Substitutions in a nanobody designed against HPr

The starting design was a 123-residue nanobody (VHH) modelled against a short helix and the preceding loop of the phosphocarrier protein HPr from Micrococcales.

Target sequence: MLERRVTVAIAEGLHARPAAMFAKLAGEQSAKVTIGKVGGEQVATDSILGVMTLGAGFGDVVLLQADDEGAAEALAVLAEYLATED

Starting nanobody: QVQLVESGGGLVQAGGSLRLSCAASESLSSLVAVGWFRQAPGPEREFVATIFISDGKTYYRNSVKGRFTISRDNAKNTVYLQMNNMKPEDTAVYYCAAEQRGGYAGSPNTLYWGQGTQVTVSS

Predicted starting complex, target first:
């Protein structure tokens, strides 16, 4: 299992438009990745409503997880999106 | 193109109940998920509840757990939000949102919104 801890740097957090862009990016990856708040339930990264259900705001720490060894690139791409200031 | 029509909003006294409906123009089985969001005076819509269509899993905002229930009626292409023990802080415009899977491999999913229904809880 691969995992990556990321602090959300998107000023408005993972609401409608950033959530849709994140889910689109996740759907373009060849590996399945989940996301959750620390201590919270993991949801699929490729569902817009799943991501919005998370309620992650600016400054929140989230945990990306993947079981597939080939997921390292997917994790890096998704983590970079979350960590990049808009 | 999915159209969503919310209904069931109105004025209710604190402690009361309302049931919101979200009628979809397409079969619910063609959707990934349907959710309810709300916007009080202020800048942001906040998550209230989501139901995933394939497995029926539900998720709730913590402040509504135990008071609100999301459900569906596949025959009517409708998703409901049963709101019990309502509080003044539940006052908001409630929006239904539906996620439809992209039409072919590689295409992104699409999120559709209803026009909203006003819910007012008097104290």
């Amino acid at each position: 299992m691969l995992e990556r801890r990321v602090t959300v740097a998107i000023a408005e957090g993972l609401h409608a438009r950033p959530a849709a862009m994140f889910a689109k990016l996740a759907g373009e990856q060849s590996a399945k990745v989940t996301i959750g708040k620390v201590g919270g339930e993991q949801v699929a990264t490729d569902s817009i409503l799943g991501v919005m259900t998370l309620g992650a705001g600016f400054g929140d720490v989230v945990l990306l997880q993947a079981d597939d060894e080939g997921a390292a690139e997917a994790l890096a791409v998704l983590a970079e999106y979350l960590a990049t200031e808009d | 193109q999915v159209q969503l029509v919310e209904s069931g909003g109105g004025l209710v006294q604190a402690g009361g109940s309302l049931r919101l409906s979200c009628a979809a123009s397409e079969s619910l089985s063609s959707l990934v998920a349907v959710g309810w969001f709300r916007q009080a005076p202020g800048p942001e819509r906040e998550f209230v509840a989501t139901i995933f269509i394939s497995d029926g899993k539900t998720y709730y905002r913590n402040s509504v757990k135990g008071r609100f229930t999301i459900s569906r009626d596949n025959a009517k292409n409708t998703v409901y939000l049963q709101m019990n023990n309502m509080k003044p802080e539940d006052t908001a415009v409630y929006y239904c949102a539906a996620e439809q899977r992209g039409g072919y491999a590689g295409s992104p999913n699409t999120l559709y919104w209803g026009q909203g229904t006003q819910v007012t809880v008097s104290s």

Residues are numbered sequentially along each chain, without an antibody numbering scheme. The structures and the direction of every binding change were computed, and none was checked by measurement.

The target's helix presented Ile48, Leu49, Met52 and Thr53. The binder's Ala33, Phe37, Phe47, Leu111 and Trp113 lay against these, and its Thr50 hydrogen-bonded to Thr53. From CDR3, Glu99 hydrogen-bonded to the target's Ser47 and the backbone of Ile48 and Leu49, while Pro108 rested on the target's Lys24. From CDR2, Phe52 and Tyr59 covered the target's loop. Each candidate was made from the best design so far, called the template, and compared with it. Every substitution was in the binder.

The first candidate was Ala33→Val in CDR1, where alanine rested against the target's Leu49. It was predicted to destabilize the complex. Valine still touched Leu49, and a few contacts appeared elsewhere, but the binder's Pro108 left the target's Lys24 and its Leu111 left Ile48. The nanobody may have settled slightly differently, though the local contacts did not explain why.

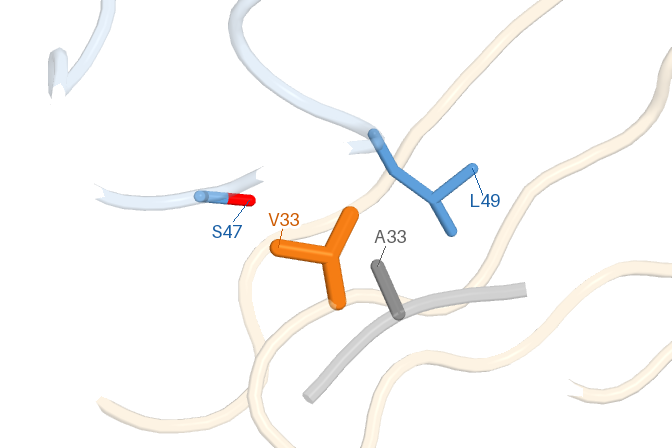
Ala33→Val beside the target's Ser47 and Leu49, with the old side chain in gray, the new one in orange and target residues in blue. Each close-up shows one of several predicted models, with close polar atoms joined by dashes; the description keeps to bonds found in a majority of the models.

Tyr59→Asp replaced a CDR2 ring that lay across the target's Glu41, Val43 and Thr53. The binder was predicted to bind worse. Aspartate kept only the Thr53 contact. It was probably too short to cover the loop, and it brought a negative charge toward Glu41.

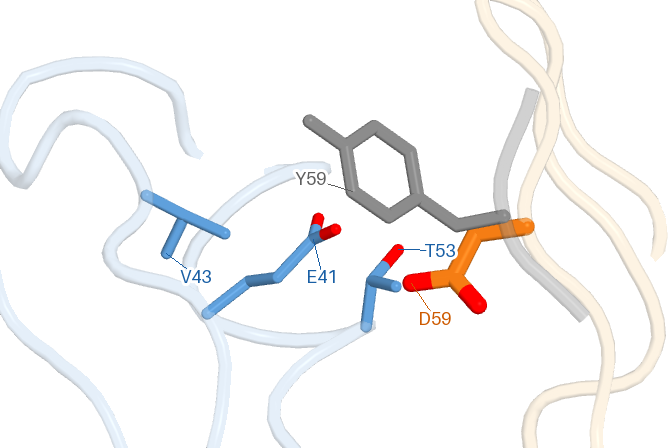
Tyr59→Asp with the target's Glu41, Val43 and Thr53.

Ala97→Trp changed a residue at the base of CDR3 that only grazed the target's Leu49. The predicted grip loosened greatly. Tryptophan did press against Leu49, so the contacts alone did not account for the loss. A likely explanation is that so large a ring crowded the space around that leucine.

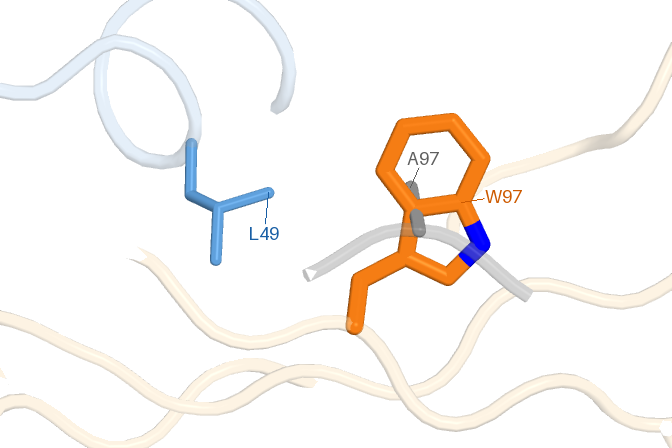
Ala97→Trp next to the target's Leu49.

Thr50→Leu altered the CDR2 residue that hydrogen-bonded to the target's Thr53. With it, the binder was predicted to grip the target better, and this became the template. Leucine gave up the hydrogen bond and nestled against both Leu49 and Thr53. The binder's Phe52 now reached the target's Val43, Tyr59 hydrogen-bonded to the backbone of Gln42, and Ala97 took over from Ala33 against Leu49. On this largely nonpolar face of the helix, hydrophobic packing was apparently worth more than the polar contact.

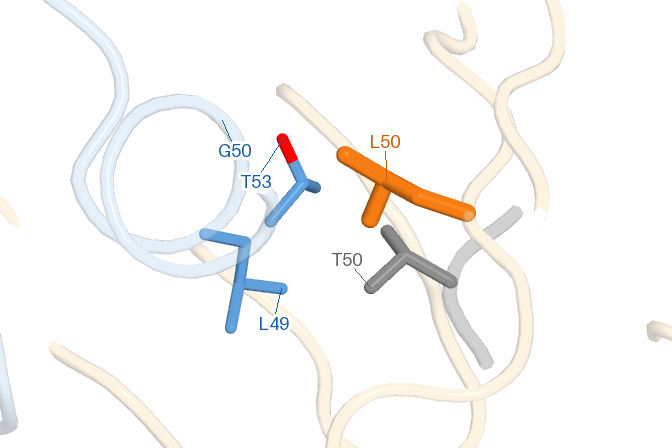
Thr50→Leu with the target's Leu49, Gly50 and Thr53.

Val32→Tyr came at a CDR1 position that just brushed the target's Ser47. It was predicted to stabilize the complex and was carried forward alongside Leu50. Tyrosine lay against the target's Asp46 and Ser47 and hydrogen-bonded to Asp46. Two CDR3 residues joined in, Arg101 forming a salt bridge with Asp46 and Asn109 bonding to its backbone. The longer side chain seems to have helped organize a polar network around a previously unused aspartate.

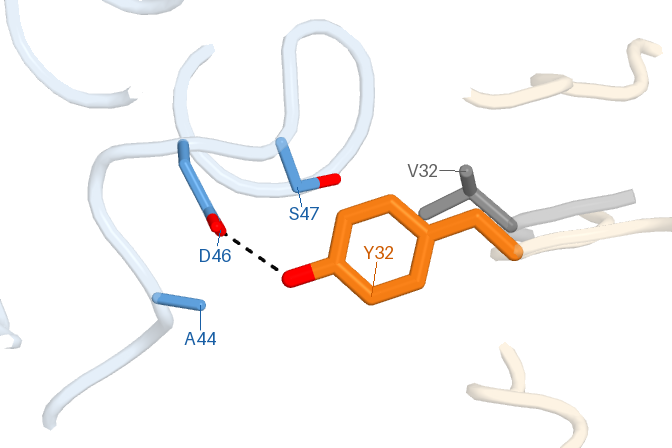
Val32→Tyr with the target's Ala44, Asp46 and Ser47.

Gly106→Asp was in CDR3, where glycine made only glancing contact with the target's Lys24 and Glu28. Predicted binding was about the same, and the template was retained. Aspartate stayed at the fringe of Lys24 without forming a salt bridge, perhaps too exposed to solvent to matter.

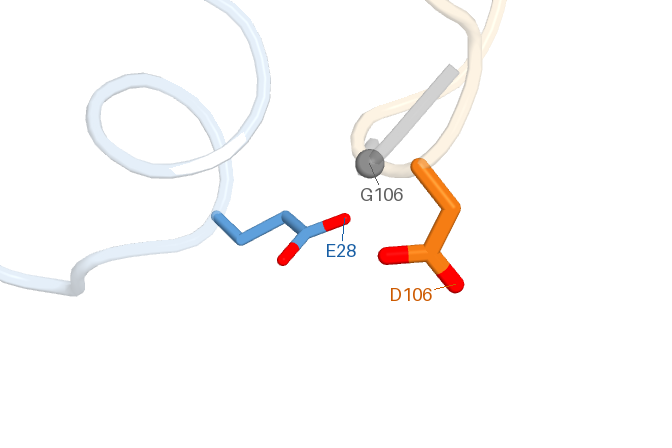
Gly106→Asp near the target's Glu28.

The next candidate was Tyr59→His/Glu99→Gly. In the template, Tyr59 covered the target's Glu41, Gln42 and Val43, while Glu99 sat against Ser47, Ile48 and Leu49 and hydrogen-bonded to all three. The predicted grip was loosened drastically, and the model no longer placed the nanobody reliably. Glycine has no side chain to make the glutamate's bonds, which was a plausible cause, but this pair could not separate the effects of its two substitutions.

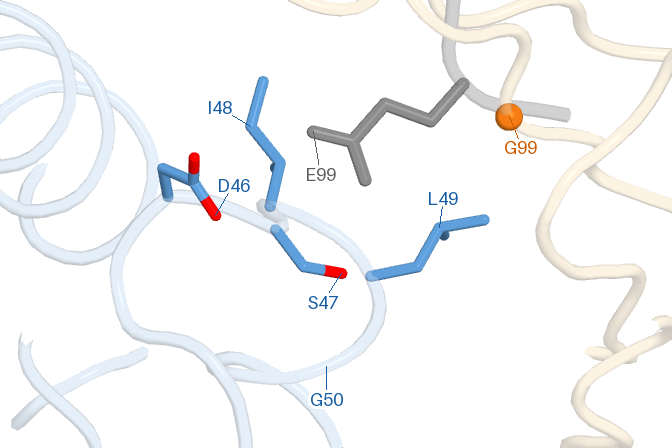
Glu99→Gly with the target's Asp46, Ser47, Ile48, Leu49 and Gly50.

Glu99→Asn, on its own, put a shorter, neutral polar group in place of the carboxylate at the target's Ser47, Ile48 and Leu49. This binder was predicted to grip far worse, again with no trustworthy binding geometry. The first turn of a helix exposes backbone NH groups and carries a partial positive charge, so glutamate was well suited to cap it. Asparagine probably lacked both the reach and the charge.

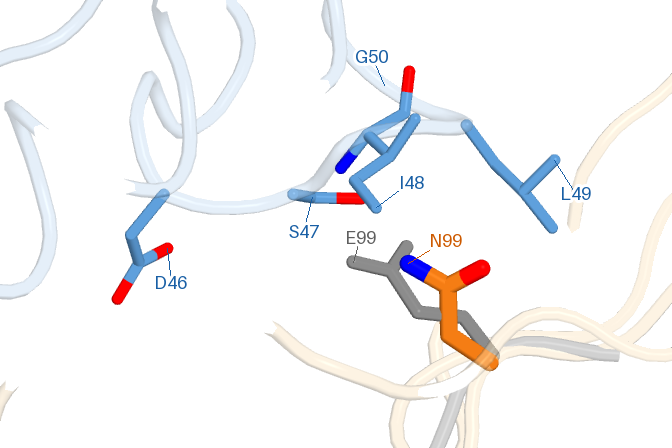
Glu99→Asn laid onto the template's pose, with the target's Asp46 through Gly50.

Glu99→Lys reversed the charge at the same contact with the start of the target's helix. It was predicted to destabilize the complex severely, and the binder's position was once more uncertain. Lysine is long enough, but its ammonium group cannot accept hydrogen bonds from backbone NH groups. All the replacements at position 99 were consistent with a need for the acidic cap.

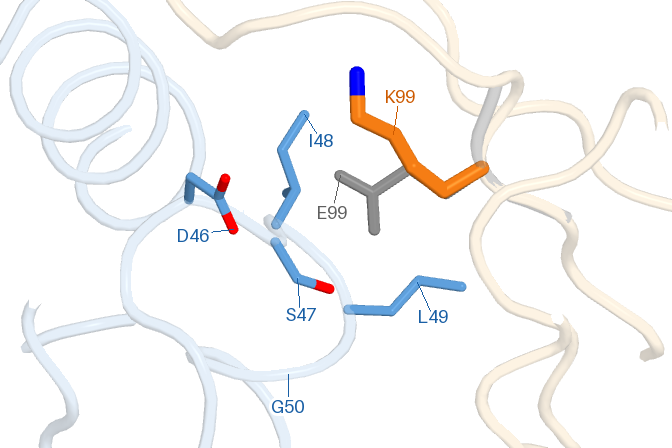
Glu99→Lys superimposed on the template's pose, with the target's Asp46 through Gly50.

Ala33→Thr/Asp55→Ser combined a CDR1 residue that now only skimmed the target's Ser47 and Leu49 with a CDR2 residue that had no consistent target contact. The binder was predicted to bind better, and both substitutions entered the template. Neither new side chain touched more than its predecessor, and the only gain was between the binder's Phe52 and the target's Ala44. The contacts offered little explanation. Removing a negative charge may have helped near an acidic loop, but neither substitution could be credited from this candidate.

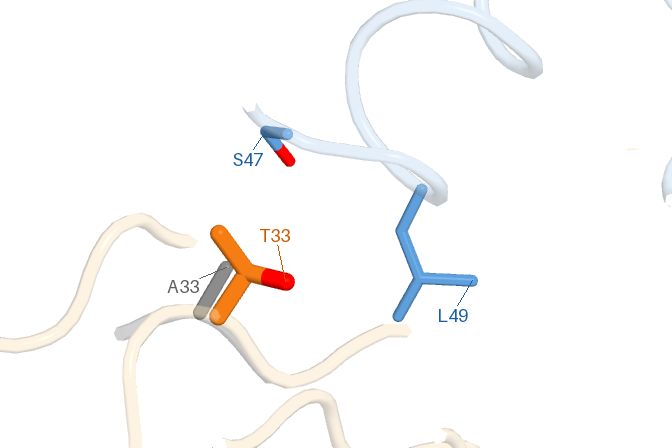
Ala33→Thr beside the target's Ser47 and Leu49.

Tyr32→Arg replaced the ring that hydrogen-bonded to the target's Asp46 and lay against Asp46 and Ser47. The predicted grip loosened. Arginine formed a salt bridge with Asp46 and bonded to its backbone, and the binder's Thr33 moved against Leu49. However, Arg101 and Asn109 both lost their bonds to Asp46, and the packing of position 32 against Ser47 disappeared. The new arginine seems to have competed with existing partners for the same aspartate.

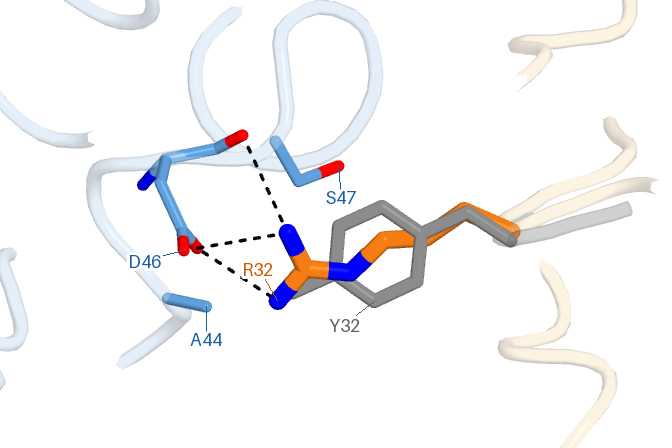
Tyr32→Arg with the target's Ala44, Asp46 and Ser47.

Phe52→His changed the CDR2 ring resting on the target's Val43, Ala44 and Ser47. With histidine, the binder was predicted to grip worse. The new ring only grazed Ala44, and the binder's Tyr59 lost its hydrogen bond to the backbone of Gln42. A smaller, more polar ring probably made a poorer cover for this mostly nonpolar patch of loop.

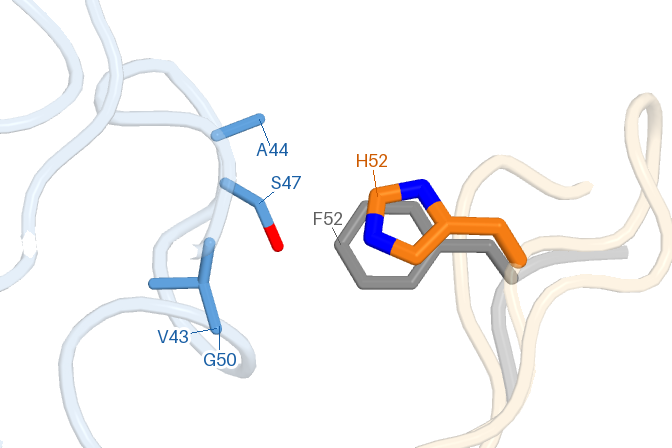
Phe52→His with the target's Val43, Ala44, Ser47 and Gly50.

Leu111→Phe was at a CDR3 position in contact with the target's Ile48 and Leu49. It left the predicted stability of the complex essentially unchanged and was not kept. Phenylalanine met the same residues, suggesting that either hydrophobic side chain would serve.

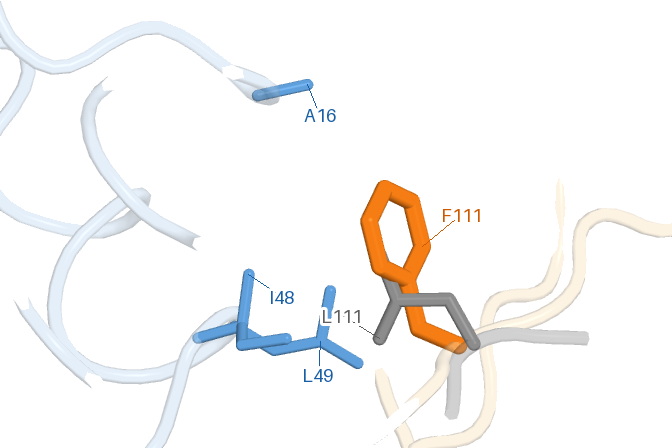
Leu111→Phe with the target's Ala16, Ile48 and Leu49.

Tyr32→Asn/Tyr59→Leu exchanged the tyrosine at the target's Asp46 and Ser47 and the one across its Glu41, Gln42 and Val43. The binder was predicted to bind far worse. Asparagine scarcely reached Ser47, and leucine touched Glu41 and Thr53 without the bond to Gln42. The binder's Phe52 also lost its hold on Val43, Ala44 and Ser47, although Thr33 and Trp113 gained contacts with the helix. The hold on the loop appears to have weakened as a whole, and the loss could not be divided between the substitutions.

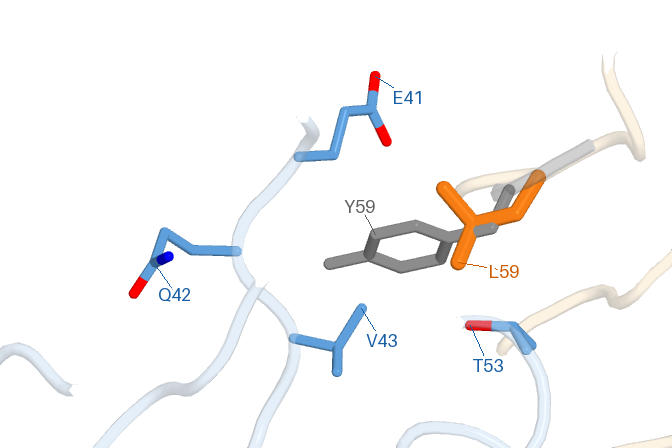
Tyr59→Leu with the target's Glu41, Gln42, Val43 and Thr53.

Asn109→Tyr altered the CDR3 residue that hydrogen-bonded to the backbone of the target's Asp46 and leaned on Ile48. The modelled grip was loosened. Tyrosine lay against Asp46 but kept neither original interaction. The compact amide was probably a better fit for reaching that backbone.

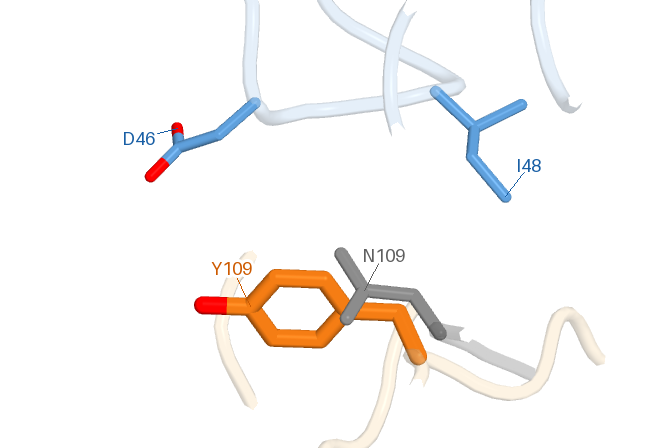
Asn109→Tyr with the target's Asp46 and Ile48.

Thr33→Ala restored the original CDR1 residue where threonine lightly touched the target's Ser47 and Leu49. The binder was predicted to grip about the same, so the template kept threonine. Alanine made similarly faint contacts, and the binder's Phe52 slipped off the target's Ala44. Threonine thus seemed dispensable, which hinted that Ser55 contributed more to the earlier paired gain.

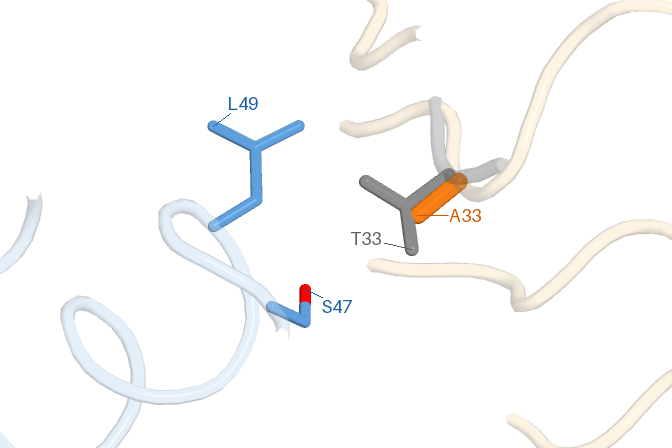
Thr33→Ala beside the target's Ser47 and Leu49.

Ala98→Met/Asn109→Trp changed two CDR3 residues, one at the margin of the target's Leu49 and the other bonded to the backbone of Asp46 and touching Ile48. The pair was predicted to destabilize the complex. Methionine remained marginal, while tryptophan spread across the target's Ala23, Lys24 and Ile48. The binder's Glu44 gained a hydrogen bond to the target's His15, and Trp113 met Met52. As with tyrosine at 109, the bond to Asp46 was gone. That may have outweighed the added contacts, though methionine could also have played a part.

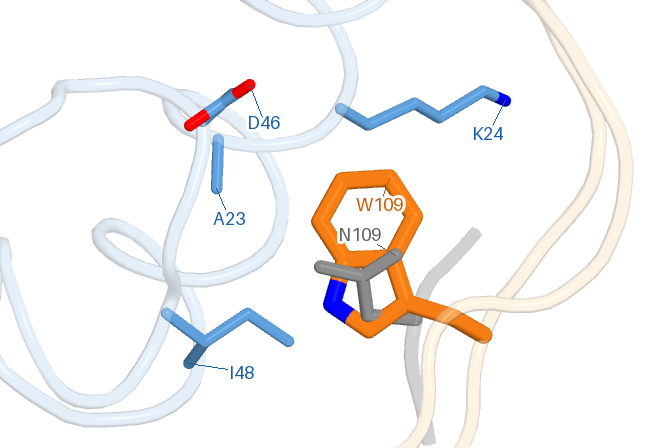
Asn109→Trp with the target's Ala23, Lys24, Asp46 and Ile48.

Gly106→Ala added a methyl group to the CDR3 position bordering the target's Lys24 and Glu28. The binder was predicted to bind no differently, and glycine stayed. Alanine only brushed Gly27 and Glu28. Like aspartate, it probably sat too far toward the edge of the interface to have much effect.

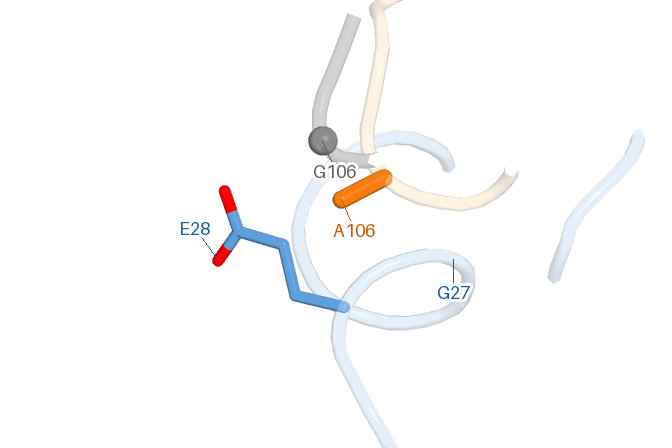
Gly106→Ala near the target's Gly27 and Glu28.

The best design overall carried Val32→Tyr/Ala33→Thr/Thr50→Leu/Asp55→Ser. It was predicted to bind far better than the starting nanobody, and its interface was modelled with confidence.

Final nanobody: QVQLVESGGGLVQAGGSLRLSCAASESLSSLYTVGWFRQAPGPEREFVALIFISSGKTYYRNSVKGRFTISRDNAKNTVYLQMNNMKPEDTAVYYCAAEQRGGYAGSPNTLYWGQGTQVTVSS

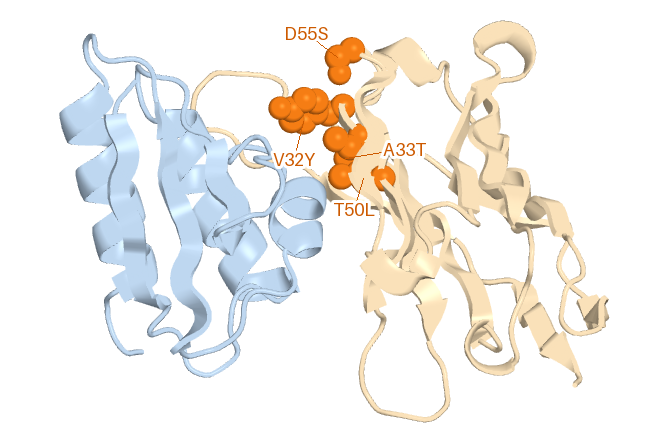
The whole final complex, with the target in pale blue, the binder in pale orange and the side chains that differ from the start as orange spheres.

For this target, the predictions favored a glutamate at binder position 99, capping the helix at the target's Ser47, Ile48 and Leu49. Around it they favored hydrophobic side chains against the helix, with leucine at 50, leucine or phenylalanine at 111 and a small residue at 97. The framework's Phe37 and Phe47 also lay on this surface but were never varied.

On the target's loop, the predictions favored aromatic cover from the binder's Phe52 and Tyr59, and a polar network around Asp46 made by Tyr32, Arg101 and Asn109. The binder's Lys57 also paired with the target's Glu41 in the final model, though its contribution was untested. Position 106 tolerated small changes, and position 33 accepted alanine or threonine, whereas valine fared worse in the starting design. The changes to avoid, according to the predictions, were replacing Glu99, putting tryptophan at 97, shrinking the rings that covered the loop, and trading the bonds around Asp46 for a competing arginine at 32 or a bulky aromatic at 109.